Shaping a minibinder against a phosphotransferase

An isoleucine sits on a strand near the end of the target, a phosphotransferase from Lysinibacillus telephonicus, and two helices of an 86-residue minibinder meet over it. Every structure and effect on binding described here is a computational judgment, not a measurement.

The target, possibly one domain of the full protein, reads: MTFERGIYIITGIMASGKSTIAQMLAEQFEKGVHVRGDIFRKMIVKGNIDMTPDYSQSAVEQLKLRYKMAAKVAEMYYNAGFSVVIQDTYLGKEVISFLNEFESKPVYFITLNPSVESIINREQKRNKTGYTTWQVEPLYEVLINENPKIGLWIDS

The starting binder reads: LEEELEELAEEAYERLREASEKRPDLDEDEIDEIIYRFIAILLFPYLFPNSYLGEPPGESPETRERKERLVLRVARRVVRRRKRRR

Predicted starting complex, target first:
Amino acid sequence: MTFERGIYIITGIMASGKSTIAQMLAEQFEKGVHVRGDIFRKMIVKGNIDMTPDYSQSAVEQLKLRYKMAAKVAEMYYNAGFSVVIQDTYLGKEVISFLNEFESKPVYFITLNPSVESIINREQKRNKTGYTTWQVEPLYEVLINENPKIGLWIDS
Amino acid sequence: LEEELEELAEEAYERLREASEKRPDLDEDEIDEIIYRFIAILLFPYLFPNSYLGEPPGESPETRERKERLVLRVARRVVRRRKRRR
């Protein structure tokens, strides 16, 4: 049993299990990298502008910067002989912009789409310090209605 | 084709189950869901070799959806079957 070498993109909204899946997938390769998207966001010590339902153009520009950083890092590791698993929340039309950052690499795009009820139950069972409570339903609606239907969608 | 995918999925289940012993923080249902998703990801390239961003050339959206459903069905069936045997 051998996973194909490539760049894997694991996305989903909060509590979709994407971090766990991405880490475990990267561990299946002899040379595997897990690129956590929140690392690039956290590198911004001051001037961070988070995406919100009423997002600004500046927030969109920071989001695009973080997407580009993730793609460049992934390609560098891939060209060095690694398989790469990128994990982040990719929502809306900016998903296409992100995917266009990859040229000719084998890229597998995977969307984890558990039910809203499952996500809420996982949120309630989690005991994580510093975890912020987001409204799940608006993000779920963006995922379902605005994300392109490409790659593999894994529902529950 | 489906029987060949099931054989791959069965082999993957055994290896992923063994690997899950390193995750005592996960309960059995969480492990089963993770393995289901892993099997789906493992089988994805078999139906879409060298697939990266979109639909394979020359395939209708309907054919792509049928292949996707086959992958998910096989992965879920294997996990459910193994759960019953425990």
């Amino acid at each position: 049993m051998t996973f194909e070498r490539g760049i894997y993109i694991i996305t989903g909204i909060m509590a979709s299990g994407k971090s766990t899946i991405a880490q475990m997938l990267a561990e299946q390769f002899e040379k595997g990298v897990h690129v956590r998207g929140d690392i690039f966001r956290k590198m911004i010590v001051k001037g961070n502008i988070d995406m919100t339902p009423d997002y600004s153009q500046s927030a969109v520009e920071q989001l695009k910067l973080r997407y580009k950083m993730a793609a460049k890092v992934a390609e560098m590791y891939y060209n060095a002989g690694f398989s790469v698993v990128i994990q982040d929340t990719y929502l809306g039309k900016e998903v296409i912009s992100f995917l266009n950052e990859f040229e000719s690499k084998p890229v597998y795009f995977i969307t984890l789409n558990p039910s809203v009820e499952s996500i809420i139950n996982r949120e309630q069972k989690r005991n994580k310090t510093g975890y912020t409570t987001w409204q799940v339903e608006p993000l779920y609606e963006v995922l379902i209605n605005e994300n392109p239907k490409i790659g593999l969608w894994i529902d529950s | 084709l489906e029987e060949e995918l099931e054989e791959l999925a069965e082999e993957a289940y055994e290896r992923l189950r063994e690997a899950s012993e390193k995750r005592p923080d996960l309960d059995e249902d969480e492990i089963d869901e993770i393995i289901y998703r892993f099997i789906a990801i493992l089988l994805f390239p078999y139906l879409f070799p060298n697939s990266y961003l979109g639909e394979p050339p020359g395939e209708s959206p309907e054919t792509r959806e049928r292949k996707e459903r086959l992958v998910l069905r096989v992965a879920r069936r294997v996990v459910r079957r193994r759960k019953r045997r425990r």

Each trial mutates the template, meaning the best binder so far.

How does E11->D/E33->K/Y36->F/I41->F look for binding? In helix 1, E11 hydrogen-bonds to target M1. In helix 2, E33 grazes the target, Y36 touches target I154 and bonds to the D155 backbone, and I41 nestles among target F3, Y8, I110 and I154. Very poor; predicted binding deteriorates sharply. No reliable pose emerges, though crowding at position 41 and loss of the tyrosine hydroxyl are plausible causes.

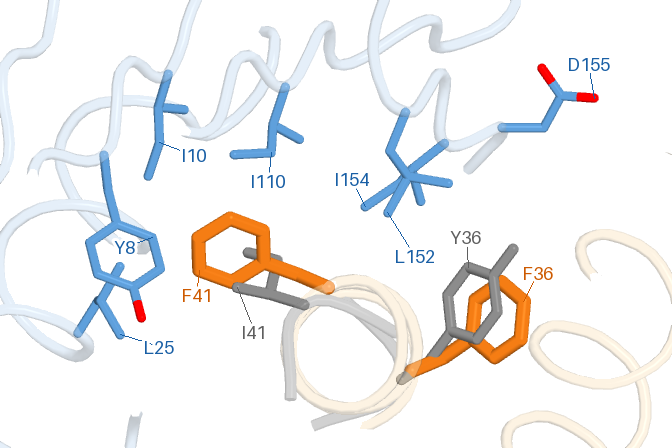
I41->F and Y36->F, with old side chains gray and new ones orange, lie near target Y8, I110, I154 and D155 in blue. Each close-up shows one of several predicted models, with close polar atoms joined by dashes; the text follows the consensus of the predictions, so the two can differ.

Does R15->N/P45->L/Y52->F weaken or strengthen the grip? R15 rests on target M1, P45 in helix 2 on target E4 and Y108, and loop residue Y52 on target V107. It strengthens the predicted grip, and this becomes the template. The pose shifts: N15 lets go, L45 reaches target F3, Y8 and Y108, and F52 lies along target P106, V107 and Y108. Better nonpolar coverage may explain the gain, though no mutation is isolated.

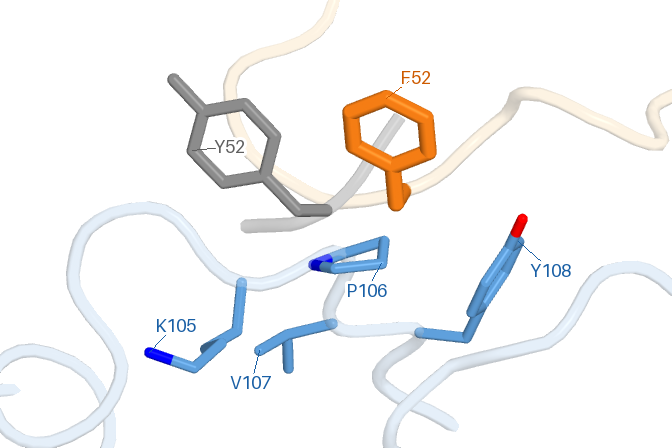
Y52->F appears beside target P106, V107 and Y108.

Would I34->V/R37->Y/F52->Y outcompete the template? In helix 2, I34 touches target T20 and M24, while R37 bonds to the target's S16 backbone and leans on I21 and I154. F52 covers target P106 through Y108. No, it is predicted to lose. V34 keeps its partners, Y37 trades the hydrogen bond for contact with target L112 and P114, and Y52 slips off target V107. The losses may outweigh the gains, which include salt bridges elsewhere.

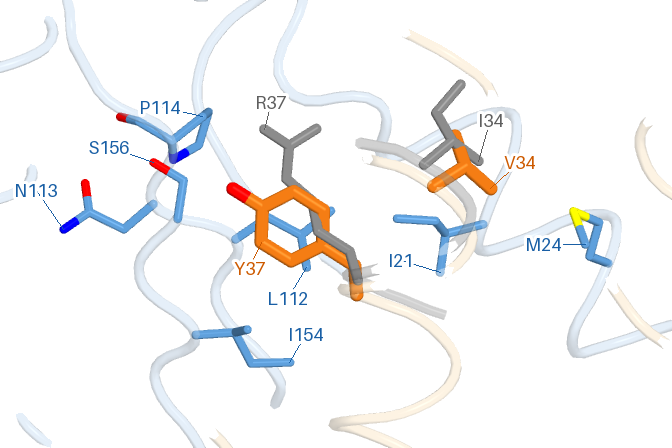
R37->Y and I34->V are drawn with target I21, M24, L112 and I154.

Does I41->W/F44->M/F52->S undermine what the template does well? I41 sits on target I110 and I154, its helix neighbor F44 on target L152, and F52 around target V107. Yes, severely, by prediction. The binder finds no convincing placement; perhaps tryptophan is too bulky while serine offers too little surface.

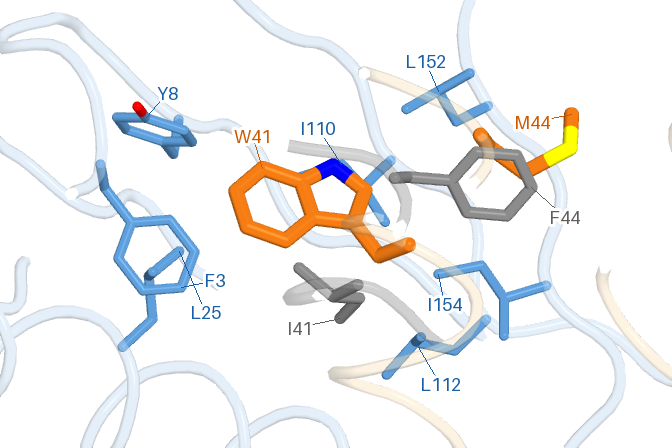
I41->W and F44->M appear with target Y8, I110, L152 and I154.

What is the outlook for D27->G/F38->Y/S51->R? Loop residue D27 forms a salt bridge with target K125, F38 in helix 2 meets target M24, L25 and Q28, and S51 brushes target Y108. Poor; modelled binding deteriorates. Y38 bonds to the target's M24 backbone and R51 hardly engages, which probably cannot repay the salt bridge that glycine gives up.

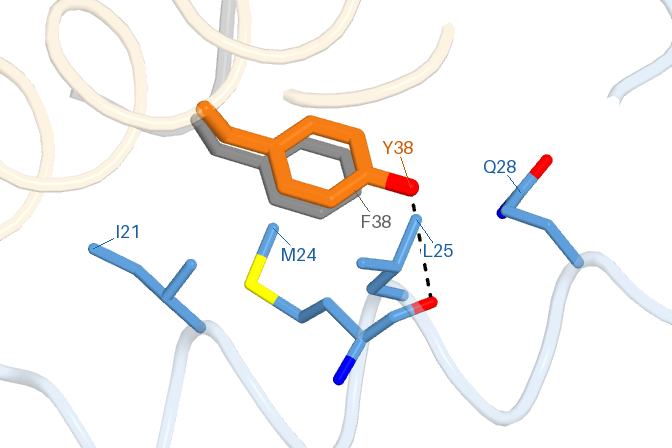
F38->Y is shown beside target M24, L25 and Q28.

Is the grip tighter or looser with Y36->H/Y46->M/P49->Y/L53->W? Y36 holds target I154 and D155, Y46 touches target M1, and the P49 backbone bonds to target Y108. Loop residue L53 fits among target L99, V107, F109 and I150. Much looser, the prediction says. M46 keeps its contact, but H36 disengages, Y49 loses the bond, and W53 gains a bond to target L99 while leaving F109. Several anchors seem to weaken together.

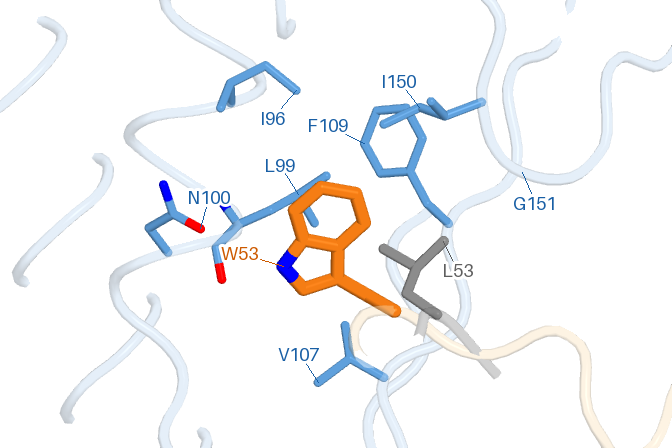
L53->W sits near target L99, V107, F109 and I150.

Could L26->F/N50->Q/L53->F/L72->E beat the template to the target? Loop residues L26 and N50 make little or no contact, L53 fills its nonpolar patch and pairs backbones with target V107, and L72 in helix 3 covers target I154. No, it is expected to lose badly. F53 retains most packing but lacks the backbone bond, and E72 lands near target D155. Replacing a nonpolar contact with charge repulsion is a likely cost.

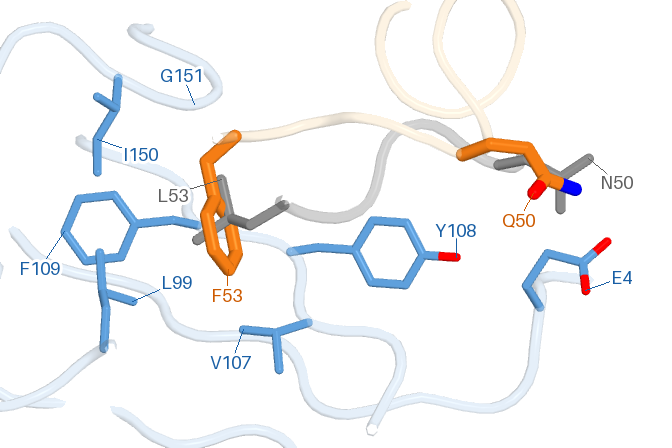
L53->F and N50->Q are drawn with target L99, V107, Y108 and I150.

Does E30->N/I34->G/R37->A/L42->M erode the template's strengths? Along helix 2, E30 touches target R122, I34 target T20 and M24, R37 target S16, I21 and I154, and L42 target F3. Yes, computed binding falls steeply. M42 adds target M1, but N30 detaches, G34 only skims the surface and A37 lacks the hydrogen bond. Glycine may also destabilize the helix.

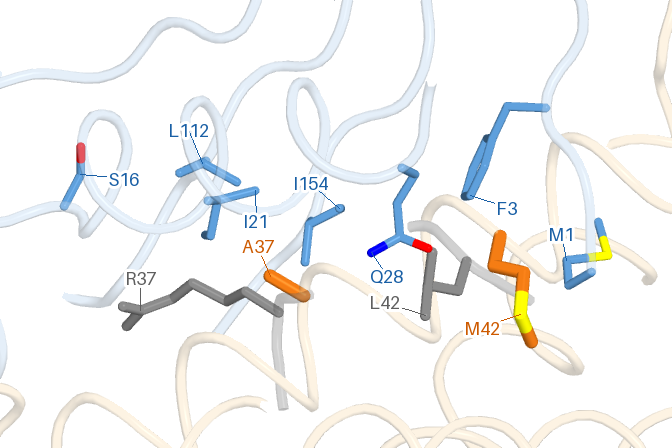
R37->A and L42->M appear with target M1, F3, I21 and I154.

How does binding fare with R37->E/F38->L? R37 bonds to the target's S16 backbone, and F38 leans on target M24, L25 and Q28. Unremarkably, with predicted binding about unchanged. E37 still lies against target I21 and I154, and L38 meets target I21, M24 and L25. The arginine's bond appears dispensable when packing survives, but the template stays.

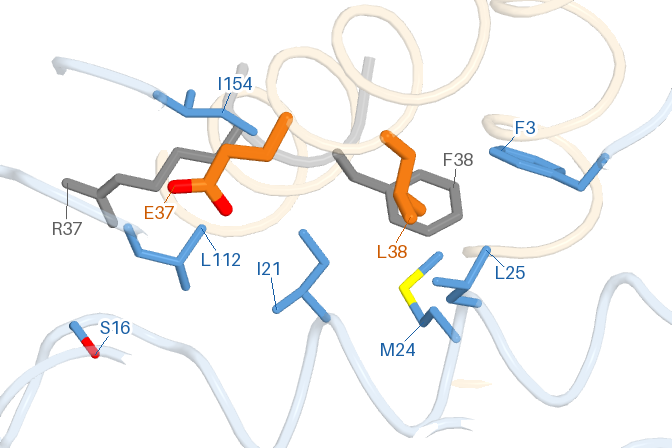
R37->E and F38->L lie near target S16, I21, L25 and I154.

Does F38->M/I41->N/L42->F/F52->I strengthen or weaken the hold? F38, I41 and L42 form a nonpolar face against target residues including L25, I110, I154 and F3, while F52 covers target V107. It greatly weakens the predicted hold. There is no trustworthy pose to inspect, but burying polar asparagine at position 41 is probably costly.

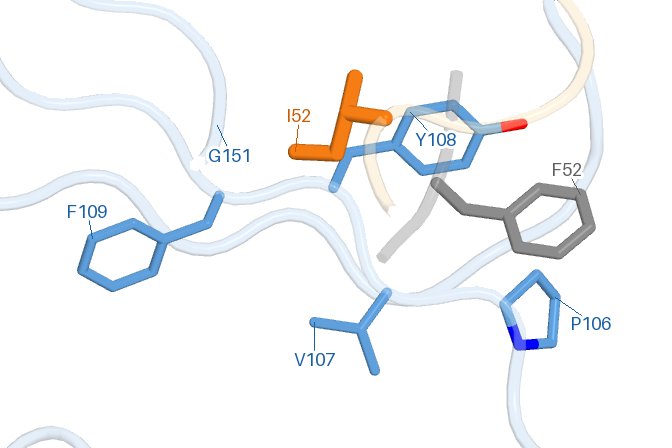
F52->I, overlaid on the template's pose, appears beside target P106, V107 and Y108.

Would L8->W/Y36->R/I41->Y/L72->M win a contest with the template? L8 in helix 1 touches target M1, and the other three converge on target I154. No, it is predicted to trail far behind, with no settled pose. Every variant replacing I41 has failed this way, suggesting a need for its size and nonpolar character, although other mutations always come along.

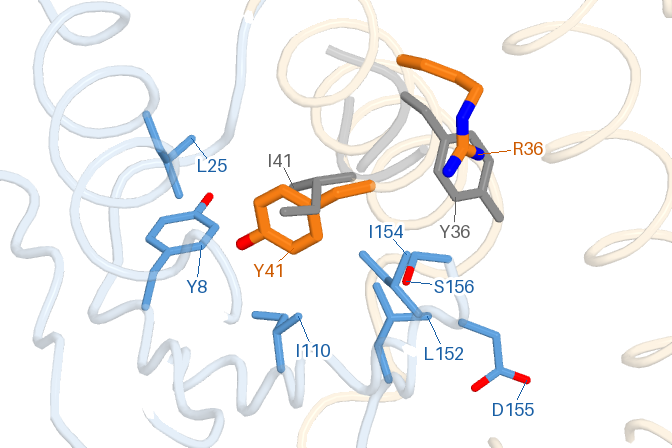
I41->Y and Y36->R are shown with target Y8, I110, I154 and D155.

Does N15->R/L45->A/F52->R/L53->F undercut the template? N15 has no lasting contact, L45 touches target F3, Y8 and Y108, and F52 and L53 both meet target V107. No, it builds on the predicted binding and becomes the template. In a shifted pose, the restored R15 bonds to target M1 and Q28, A45 fits against target Y8 and Y108, and R52 bonds to the target's F102 backbone. F53 keeps leucine's partners and pairs backbones with target V107 and G151. Small alanine may let the loop settle differently, and the earlier setback with F53 may reflect its companions.

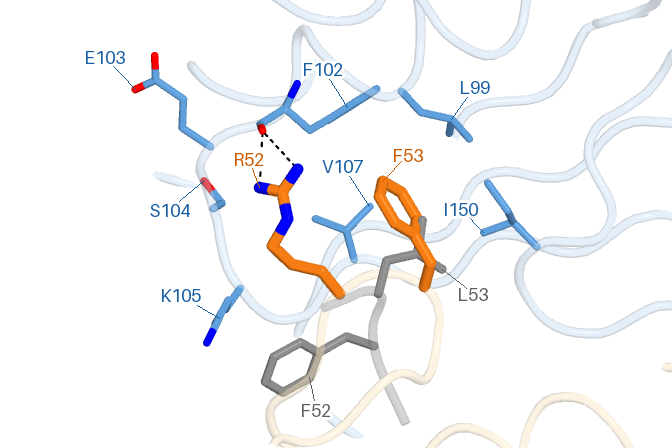
L53->F and F52->R sit by target L99, F102, K105 and V107.

What are the prospects for R37->E/L42->I? R37 bonds to target S16 but sits near the positive target R122, and L42 touches target M1 and F3. Promising: predicted binding improves, and both mutations enter the template. E37 rests on target I21, L112 and I154, I42 keeps target F3, and binder R15 and L16 gain contacts with target Q28. Relief of repulsion may help, but R37->E earlier belonged to a neutral pair, so context or I42 may matter too.

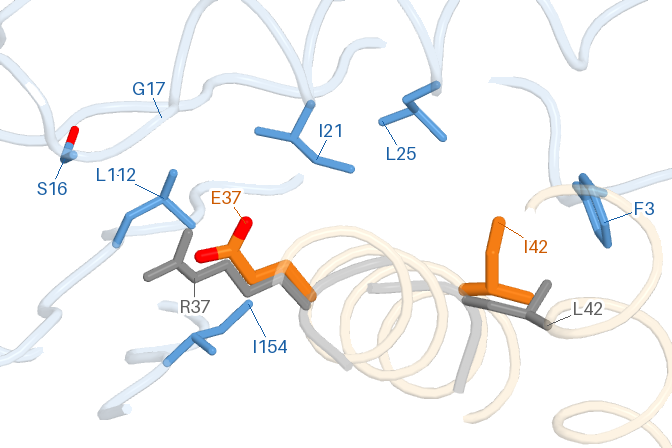
R37->E and L42->I are drawn with target F3, I21, L112 and I154.

Does R23->F/E33->Y/N50->Y/S51->W loosen or tighten the grip? Loop residue R23 lies on target M24, E33 and N50 are peripheral, and S51 pairs backbones with target V107. It loosens the modelled grip. F23 adds target T20 and Y33 reaches target P114 and S156, but W51 loses the backbone bond. Extra aromatic contact at the rim seems a poor substitute.

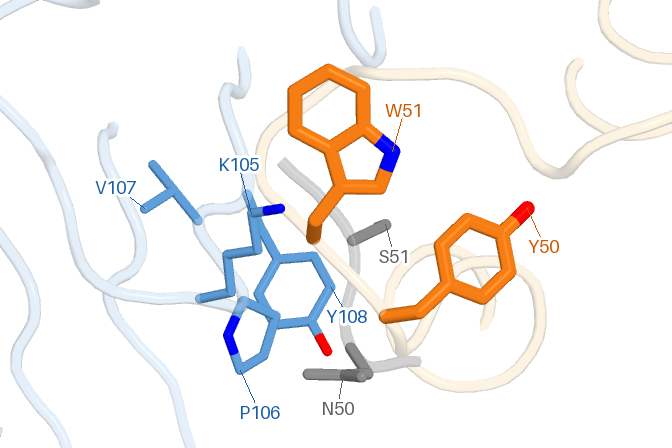
S51->W and N50->Y appear along target K105 through Y108.

Would R23->Y/A45->P/Y46->G/S51->G outcompete the template? R23 touches target M24, Y46 has no stable partner, and the backbones of A45 and S51 bond to target Y108 and V107 respectively. No, the prediction is a heavy loss. Y23 adds target T20, but both bonds vanish. Proline and glycine plausibly disturb the end of helix 2 and the following loop.

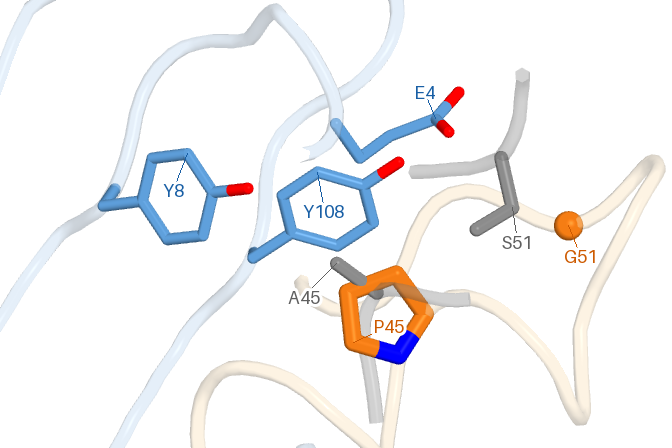
A45->P and S51->G are shown near target E4, Y8 and Y108.

Does S20->G/I42->Q/R76->Y compromise the template's fit? S20 in helix 1 grazes target M24, I42 presses on target F3, and R76 in helix 3 brushes target D155. Yes, expected binding drops greatly. Q42 still meets target F3, but Y76 is out of contact and binder R15 and L16 lose interactions. Polar glutamine may suit the aromatic ring poorly, and glycine may loosen helix 1.

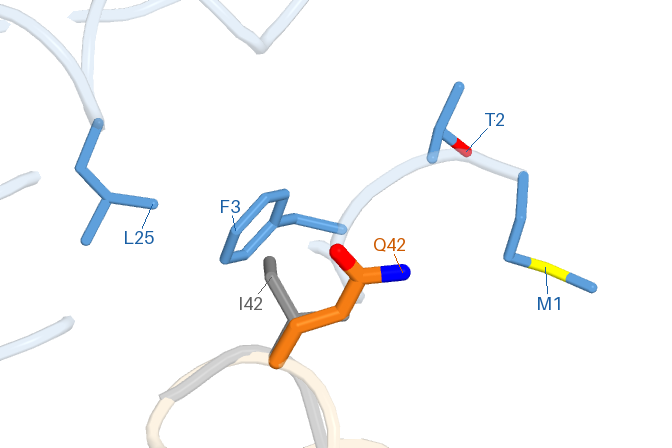
I42->Q lies beside target M1, F3 and L25.

How does F44->I/N50->L/E55->L/E68->R look for binding? F44 spans target Y108, G151 and L152, N50 and E55 skim the edge, and E68 in helix 3 touches target L152. Very poor; computed binding declines steeply. I44 reaches only target L152, while R68 gains a bond to target W153 and a salt bridge with D155. These apparently cannot replace the broad ring, and branched isoleucine may fit awkwardly.

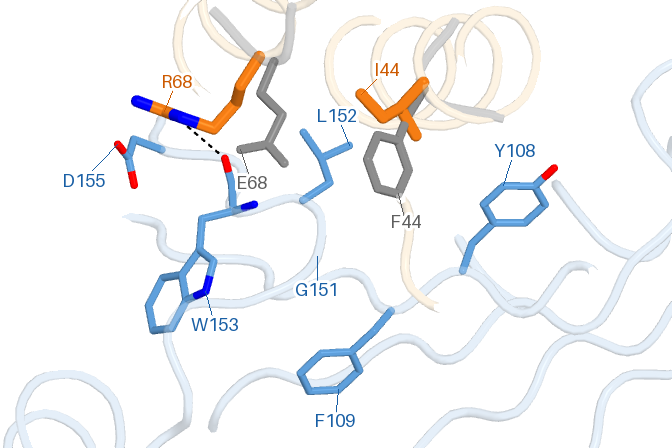
F44->I and E68->R appear with target Y108, L152, W153 and D155.

Does L8->Q/E11->M/D27->R weaken or strengthen the grip? L8 and E11 touch target M1, and D27 pairs with target K125. It weakens the predicted grip. Q8 stays in contact, M11 nearly lets go, and R27 faces the positive target K125 and R126. Repulsion is a likely cause, despite new salt bridges from binder D29 and E30.

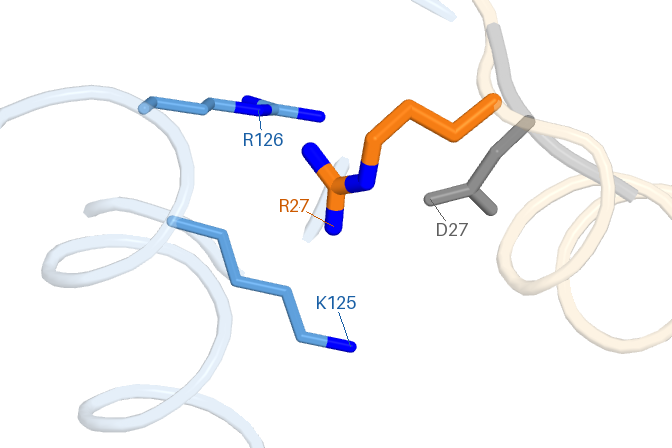
D27->R is drawn beside target K125 and R126.

The best design is the template made by R37->E/L42->I, predicted to bind far better than the start. Altogether it carries R37->E/L42->I/P45->A/Y52->R/L53->F and reads: LEEELEELAEEAYERLREASEKRPDLDEDEIDEIIYEFIAIILFAYLFPNSRFGEPPGESPETRERKERLVLRVARRVVRRRKRRR

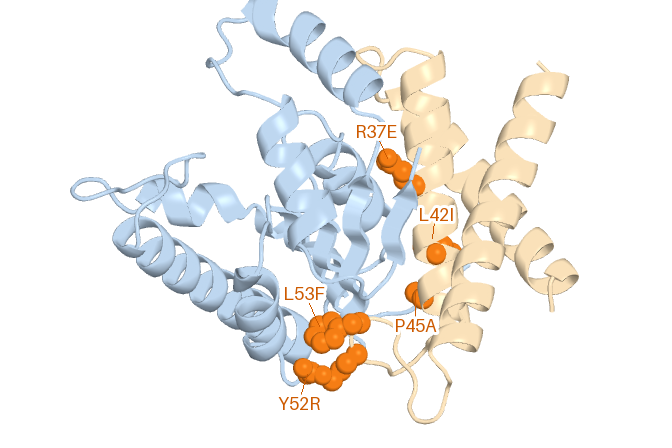
The final complex shows the target in pale blue, the binder in pale orange and the side chains changed from the start as orange spheres.

What, then, does this target want? The predictions favor a nonpolar core, with binder Y36, I41 and L72 around target I154, binder F38 and I42 against target F3, and the binder's F44 ring across target Y108 and L152. They also favor a small residue at binder position 45, followed by a loop whose S51 and F53 pair backbones with target V107 while the ring reaches target L99 and F109. At the rim, the favored binder has hydrogen-bonding arginines at 15 and 52 and acids at 27 and 37, on the side bearing target K125 and R122.

Because the mutations come in groups, each preference is an inference. With that caution, the predictions argue against bulky or polar residues at binder position 41, polar replacements at 42 or 72, glycine in the contacting helices, positive charge at 27, and rim contacts bought at the expense of backbone hydrogen bonds.